Designing a minibinder against a STAS/SEC14 domain protein

How does a small protein grip a surface that is greasy in some places and strongly acidic in others? That is the problem posed by this site on a STAS/SEC14 domain-containing protein from Eubacteriales. Nonpolar side chains gain from being covered, whereas carboxylates resist losing their water unless they are offered a charge or a hydrogen bond in return. All structures and outcomes described here come from computation, not from measurement.

Target sequence: MKRIKDKFESEYDDIQLAINKKSFELNYNGGTIWCEHLDGMGINDQEVIAKFKGDLSKMMRPSVSSNVIINLDETKITESISNEIVEGLVGDNKRLRKVAFVGVDKKHYSLFKKIHNYSGAIVEFFDDYEKAKEWVL

Starting binder, 63 residues: MSPNERLAERAIELYRETVAAMRARVIAAGGPERPRQRFRRTRRRLFEAVLAFIDRLEALEAQ

Backbone model:
Amino acid sequence: MKRIKDKFESEYDDIQLAINKKSFELNYNGGTIWCEHLDGMGINDQEVIAKFKGDLSKMMRPSVSSNVIINLDETKITESISNEIVEGLVGDNKRLRKVAFVGVDKKHYSLFKKIHNYSGAIVEFFDDYEKAKEWVL
Amino acid sequence: MSPNERLAERAIELYRETVAAMRARVIAAGGPERPRQRFRRTRRRLFEAVLAFIDRLEALEAQ
Repeated sequence: MKRIKDKFESEYDDIQLAINKKSFELNYNGGTIWCEHLDGMGINDQEVIAKFKGDLSKMMRPSVSSNVIINLDETKITESISNEIVEGLVGDNKRLRKVAFVGVDKKHYSLFKKIHNYSGAIVEFFDDYEKAKEWVL
Repeated sequence: MSPNERLAERAIELYRETVAAMRARVIAAGGPERPRQRFRRTRRRLFEAVLAFIDRLEALEAQ
């Protein structure tokens, strides 16, 4: 029984959606939001970091929204992931207004709140992506 | 393998088939974030239910 259970538990985090959901800007009558899709990527932190770094130049364009959602739902957050996200969001001349995190465990809150200390952006955490969208507008 | 181990493996197989079907529907929808979050939450609940079932089988064997 133990062997069967251990194998089943180890497989849980390996499942990814096959959809490479591109990050994009949403346009609403009340404002705009950059939606960073890092969700459903499991335990592969190199893949998460590579996607975030690839999106960063687009996100930081002056014409793109200063309201950002970082969706990490069903993605295991490592120290490498969290450091790269904080560094990327605070390391540019662009001033972000609001940053909403979706699907982040409470143990990571203090690290991501450093974005406020370094950039002045208002940072908040959500379980629900739709509530995050409501909040950033 | 024991009868309870066979039951555990059948529950895991059903879980995998169910998750694969739900994943296929989300991919086919290609859609907004809500179906993706619902799939992940449902998968987590199903995973926890299978673990609980395995734990019950282990407890019954200890009796």

The target presents a helix bearing K5, F8, E9 and Y12, a loop with the nonpolar I15, L17 and I19, and an acidic cluster of D39, D73 and E74. The binder lays two helices across this surface. Its I12, Y15, F47, V50 and L51 gather around target F8, while its R36, R40 and R43 pair with the acidic cluster. Each trial makes one or more swaps in the binder and is compared with the baseline, the best design so far.

Trial 1, E33T/F47L/D55P, gives a poorer predicted binder. In the baseline, E33 hydrogen bonds to target N71, F47 lies against target F8, E9 and Y12, and D55 forms a salt bridge with target K5. The variant cannot be placed reliably, so its contacts are unknown. Proline within a helix is a natural suspect, but the swaps cannot be judged separately.

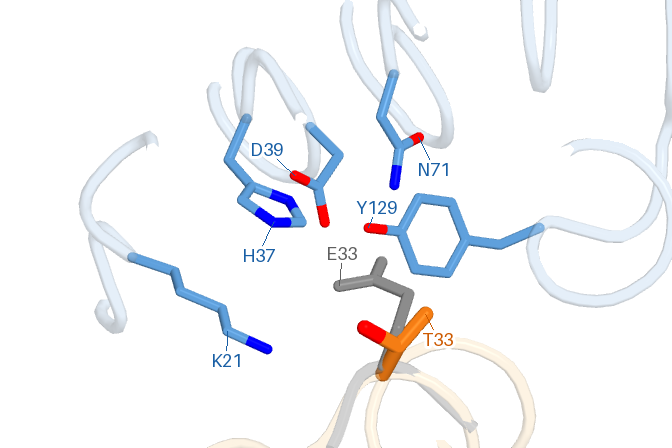
E33T beside target H37, D39, N71 and Y129, with the old side chain gray, the new one orange and target residues blue. In every panel, a dashed line is a polar contact in that particular model; the text counts only contacts that most of the models share.

Trial 2, R23A, leaves predicted affinity about the same. This first-helix arginine hydrogen bonds to the backbone of target Q16 and rests on target L17, whereas alanine makes no lasting contact. Binder R43 also loses its polar links to target Y12 and E74. These interactions appear to add little on balance here, and the baseline is kept.

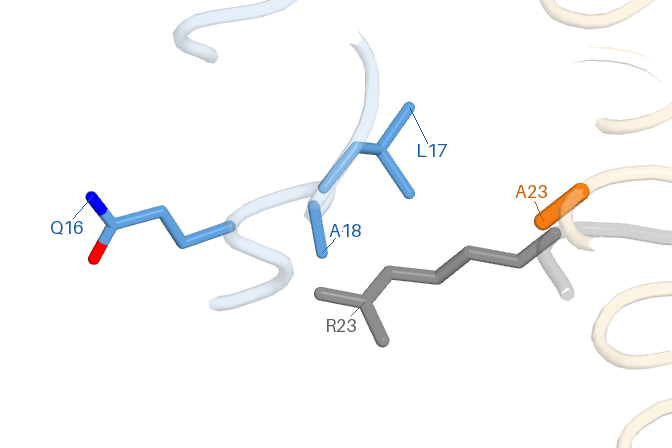
R23A with target Q16, L17 and A18.

In trial 3, R41I/R43F/F47Y, the predicted effect is negative. The swaps remove second-helix arginines that hydrogen bond to the target backbone, R41 at D127 and R43 at Y12, and add a hydroxyl to the ring beside target F8. No dependable binding mode emerges. Phenylalanine cannot replace the salt bridge from R43 to target E74, which may contribute.

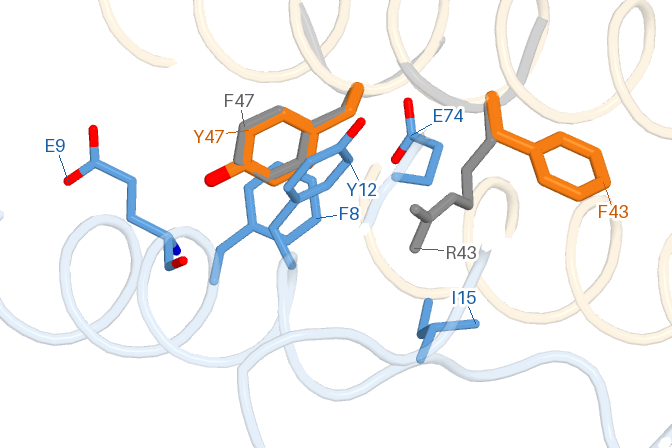
R43F and F47Y, overlaid on the earlier design's pose, with target F8, E9, Y12, I15 and E74.

Trial 4, R43M/L51F/L57D, underperforms in silico. Methionine removes the charge facing target E74, phenylalanine adds bulk where L51 fits against target K5, F8 and E9, and aspartate replaces a leucine that only grazes target M1. Crowding or a less stable helix could be involved, but the modelled complex is too uncertain to tell.

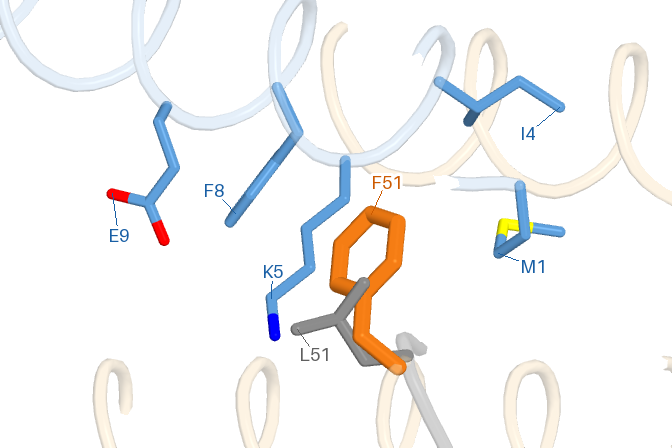
L51F among target M1, I4, K5, F8 and E9.

Trial 5, Q37F/L51N/E61Q, is inferior by the score. The amide of binder Q37 hydrogen bonds to the target backbone at D127 and Y129, which a phenyl ring cannot do. Asparagine makes position 51 polar beside target F8, while binder E61 is peripheral. Without a trustworthy structure, both main changes remain possible causes.

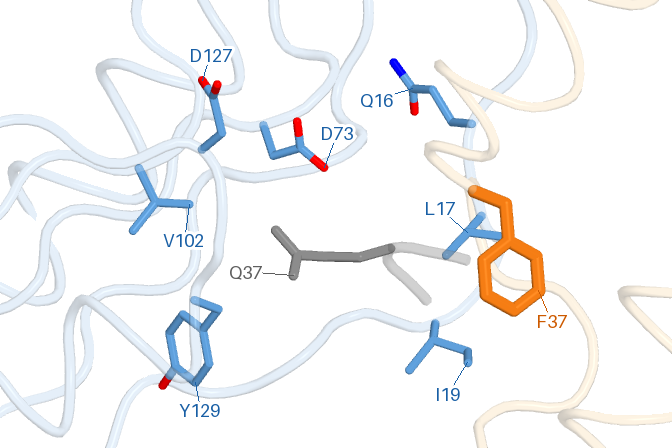
Q37F, superimposed on the earlier design's pose, with target residues including D73, D127 and Y129.

With R34H/R40A/L51F in trial 6, predicted affinity is lower. Binder R34 only brushes target E130, but R40 forms salt bridges with target D39 and D73. Alanine would leave those acids without this partner, although the larger residue at 51 may also matter. The variant's position on the target is unresolved.

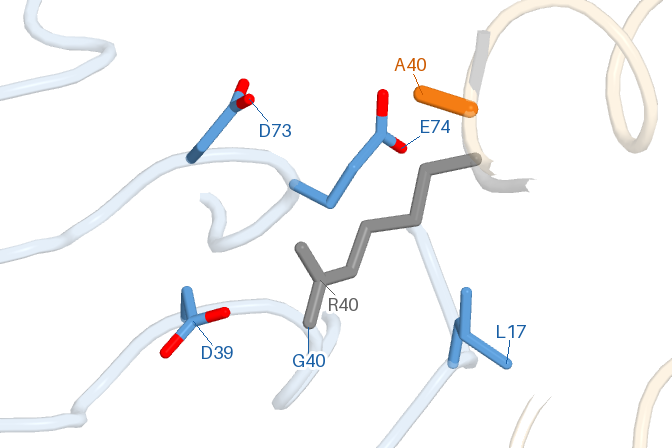
R40A with target L17, D39, G40, D73 and E74.

Trial 7, R16L/Q37N/F39D, yields a poorer predicted binder. Leucine cannot keep the salt bridge from R16 to target E11, asparagine shortens the reach of position 37, and aspartate replaces a ring lying on target L17. A new acid seems ill suited to an acidic site, though no reliable pose confirms this. The starting design remains the baseline.

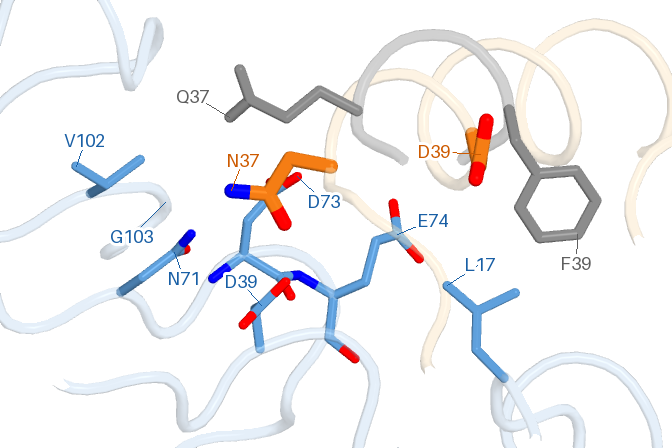
Q37N and F39D, laid over the earlier design's pose, with target residues including L17, D39, D73 and E74.

Trial 8, N4S/Y15F/R40Y, outperforms the baseline in silico by a wide margin. Binder S4, like the asparagine before it, hardly reaches target M1. F15 keeps the contact with target F8 and adds target Y12. Y40 gives up the arginine's salt bridges, lies against target D39, G40 and E74, and hydrogen bonds to the backbone of target I19. Binder R23 and V26 also meet target I19, while Q37 and R43 lose some backbone hydrogen bonding.

Broader aromatic packing plausibly outweighs the lost ion pairs, which often yield little once the cost of removing water is paid. No single swap can take the credit, and all three enter the new baseline.

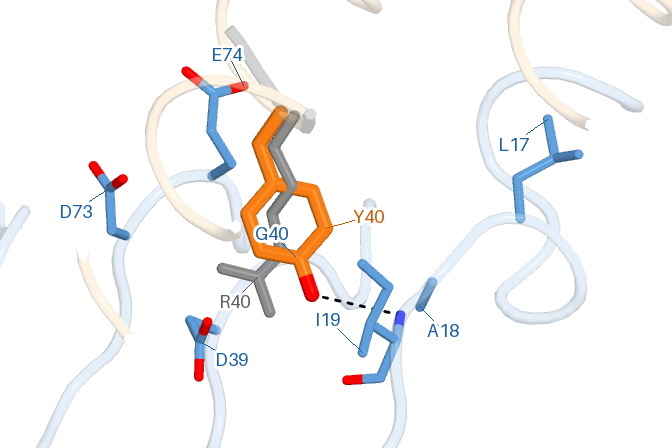
R40Y with target L17, I19, D39, G40, D73 and E74.

Trial 9, E48R, gives a far better predicted binder. Neither residue at this second-helix position holds a steady contact with the target, so direct contacts do not explain the result. Elsewhere, binder F39 and Y40 gain packing on target L17 and Q37 shifts from target D73 to Y129, while some links to target I19 and K21 disappear. Reversing the charge may improve long-range attraction to the acidic site, or alter how the helix sits. The swap is carried forward.

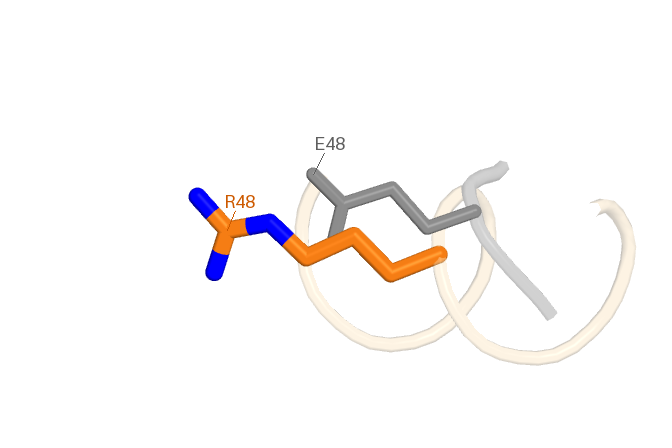
E48R, with no target residue near enough to be drawn.

In trial 10, L51A, the predicted effect is strongly negative. Leucine fits against target K5 and F8, whereas alanine scarcely reaches F8. Because this swap comes alone, the loss belongs to position 51. A methyl group is probably too short to cover this part of the target helix.

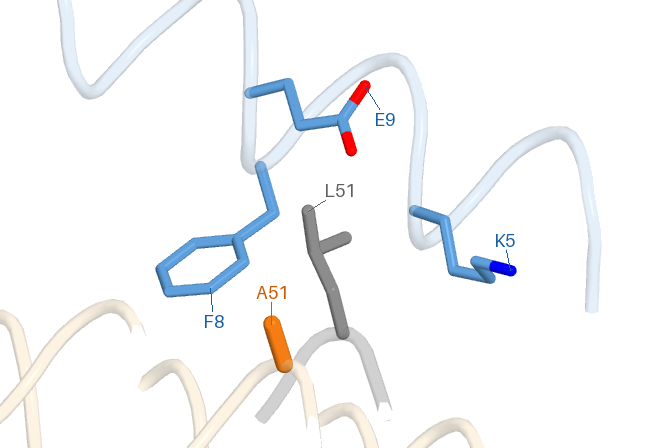
L51A facing target K5, F8 and E9.

Trial 11, Q37N/L51Y/E58I, is far inferior by the score. In the baseline, Q37 rests on target Y129, L51 on target K5 and F8, and E58 on target M1. The variant finds no convincing placement. Tyrosine may be too bulky at 51, as phenylalanine may have been, but neither is tested alone.

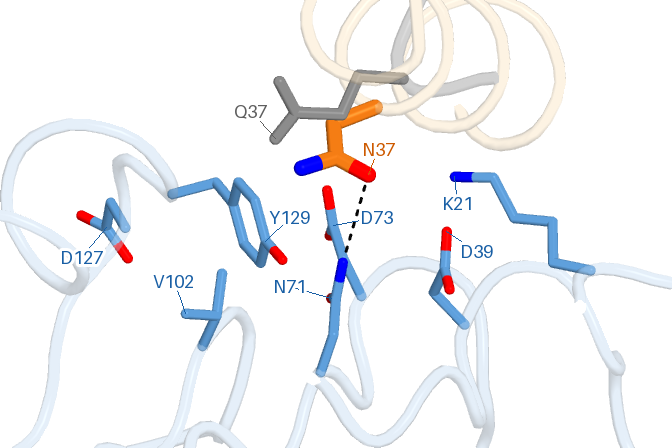
Q37N with target residues including N71, D73, D127 and Y129.

For trial 12, E33D/F39K/R43M, predicted affinity is much lower. Binder E33 now hydrogen bonds to target H37, F39 covers target I15 and L17, and R43 engages target Y12, I15 and E74. The swaps shorten the first side chain, charge the second and neutralize the third. Any of these could hurt, and the new contacts cannot be modelled with confidence.

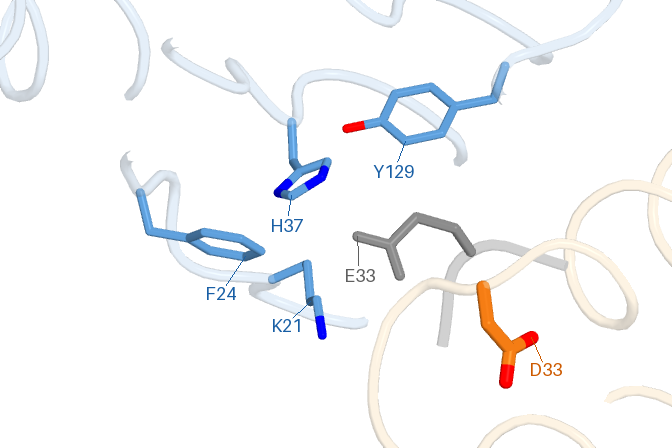
E33D, overlaid on the earlier design's pose, with target K21, F24, H37 and Y129.

Trial 13, E9L/R34K/F47T, underperforms heavily in silico. Binder L9 still touches target I4, and K34 settles against target E130. T47 retains target F8 and Y12 but loses target E9, and binder F15 parts from target Y12. The likeliest reading is that small, branched threonine loosens the aromatic cluster, although its effect is not isolated.

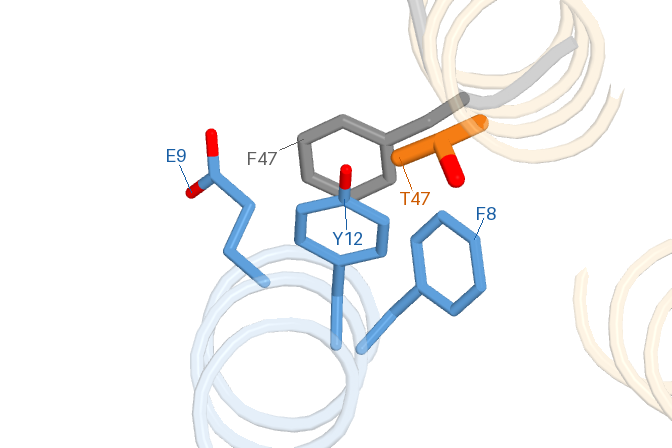
F47T against target F8, E9 and Y12.

Trial 14, A8W, produces a much poorer predicted binder. Alanine in the first helix touches target M1, and tryptophan reaches target I4 as well. However, binder E5 loses its backbone hydrogen bond and packing with target M1, and binder E9 leaves target I4. The large ring seems to make its own contact by displacing its neighbours.

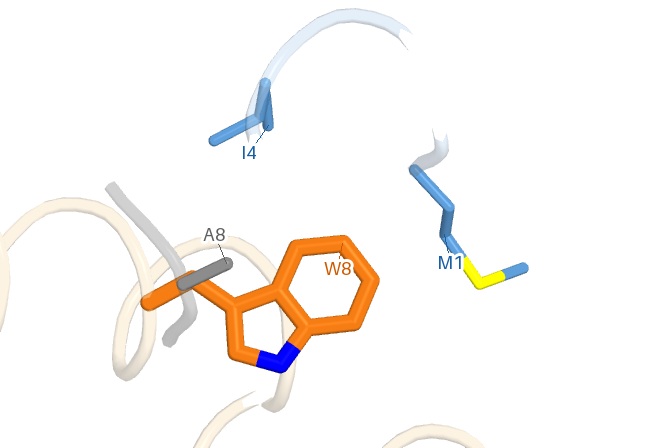
A8W beside target M1 and I4.

Trial 15, R34K/Y40F/L51K, has a negative predicted effect. F40 covers the same target residues as Y40 but lacks the hydroxyl, and the baseline's hydrogen bonds to target D39 and the backbone of target G40 are gone. K51 trades packing on target K5 and F8 for a salt bridge with target E9, and K34 meets target E130. Binder R36 and R41 gain hydrogen bonds to the target backbone, while Q37 leaves target Y129. The new polar contacts may partly offset losing the hydroxyl and the leucine, which would explain a milder decline than with L51A.

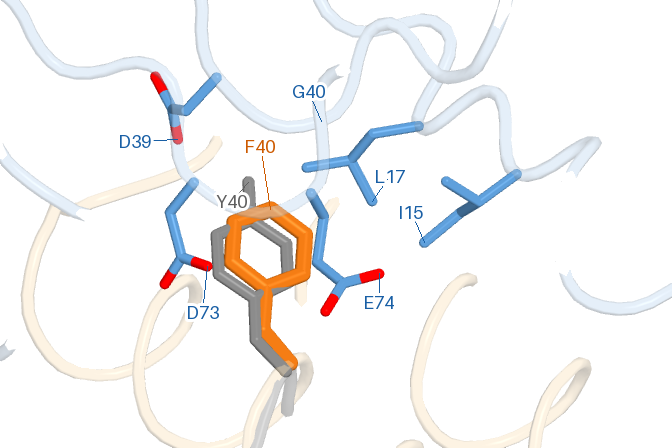
Y40F with target I15, L17, D39, G40, D73 and E74.

With R43F/R44Y/V50N in trial 16, predicted affinity is far lower. In the baseline, R43 pairs with target E74, R44 pairs with target D73 and E74, and V50 touches target F8. The variant has no reliable pose. Removing both charges beside the acids while putting a polar group beside F8 probably mismatches both parts of the site.

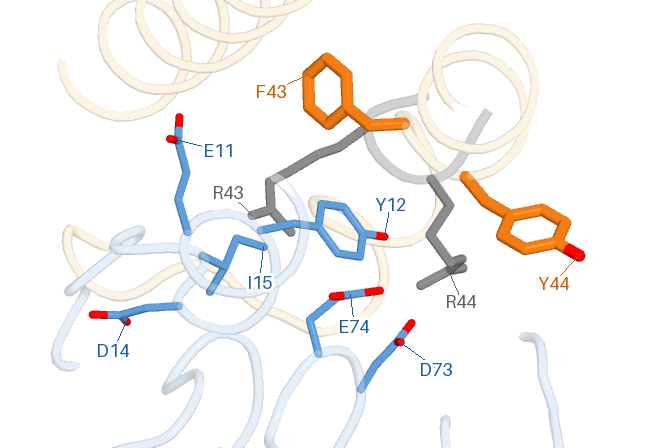
R43F and R44Y, superimposed on the earlier design's pose, with target residues including Y12, I15, D73 and E74.

The best design overall is the baseline reached in trial 9. It carries N4S/Y15F/R40Y/E48R, has a confidently modelled interface, and is a far better predicted binder than the starting design.

Final sequence: MSPSERLAERAIELFRETVAAMRARVIAAGGPERPRQRFYRTRRRLFRAVLAFIDRLEALEAQ

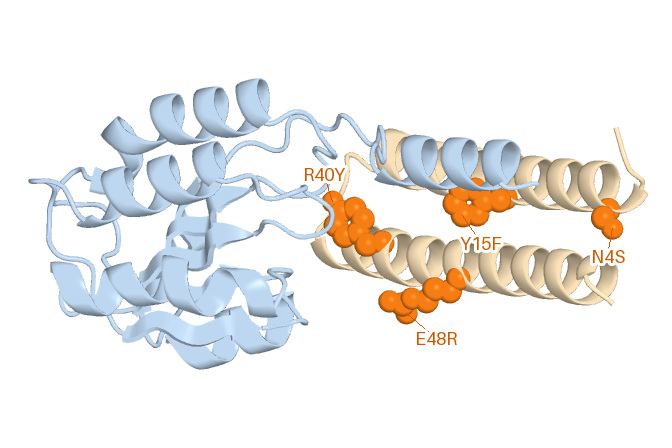
The whole final complex, with the target pale blue, the binder pale orange and the side chains that differ from the start as orange spheres.

Against the target helix, the predictions favor a close-fitting nonpolar surface. Binder I12, F15, F47, V50 and L51 surround target F8, and both phenylalanines also reach target Y12. Leucine at 51 has the most direct support, and binder position 8 does better as a small alanine than as tryptophan.

At the target's loops, they favor binder F39 over target I15 and L17, and a tyrosine at 40 that combines ring packing with hydrogen bonding. Binder R36, R43 and R44 supply the countercharges for target D39, D73 and E74, although the case for these residues rests on modelled contacts and combined swaps. Arginine is strongly preferred to glutamate at 48 even without a steady contact, while R23 appears dispensable in the starting design.

The predictions argue most clearly against trimming binder L51 to alanine or placing a large ring at position 8. More tentatively, they disfavor shrinking F47, putting a charge at 39, replacing R43 or R44 with uncharged side chains, and introducing proline into the second helix.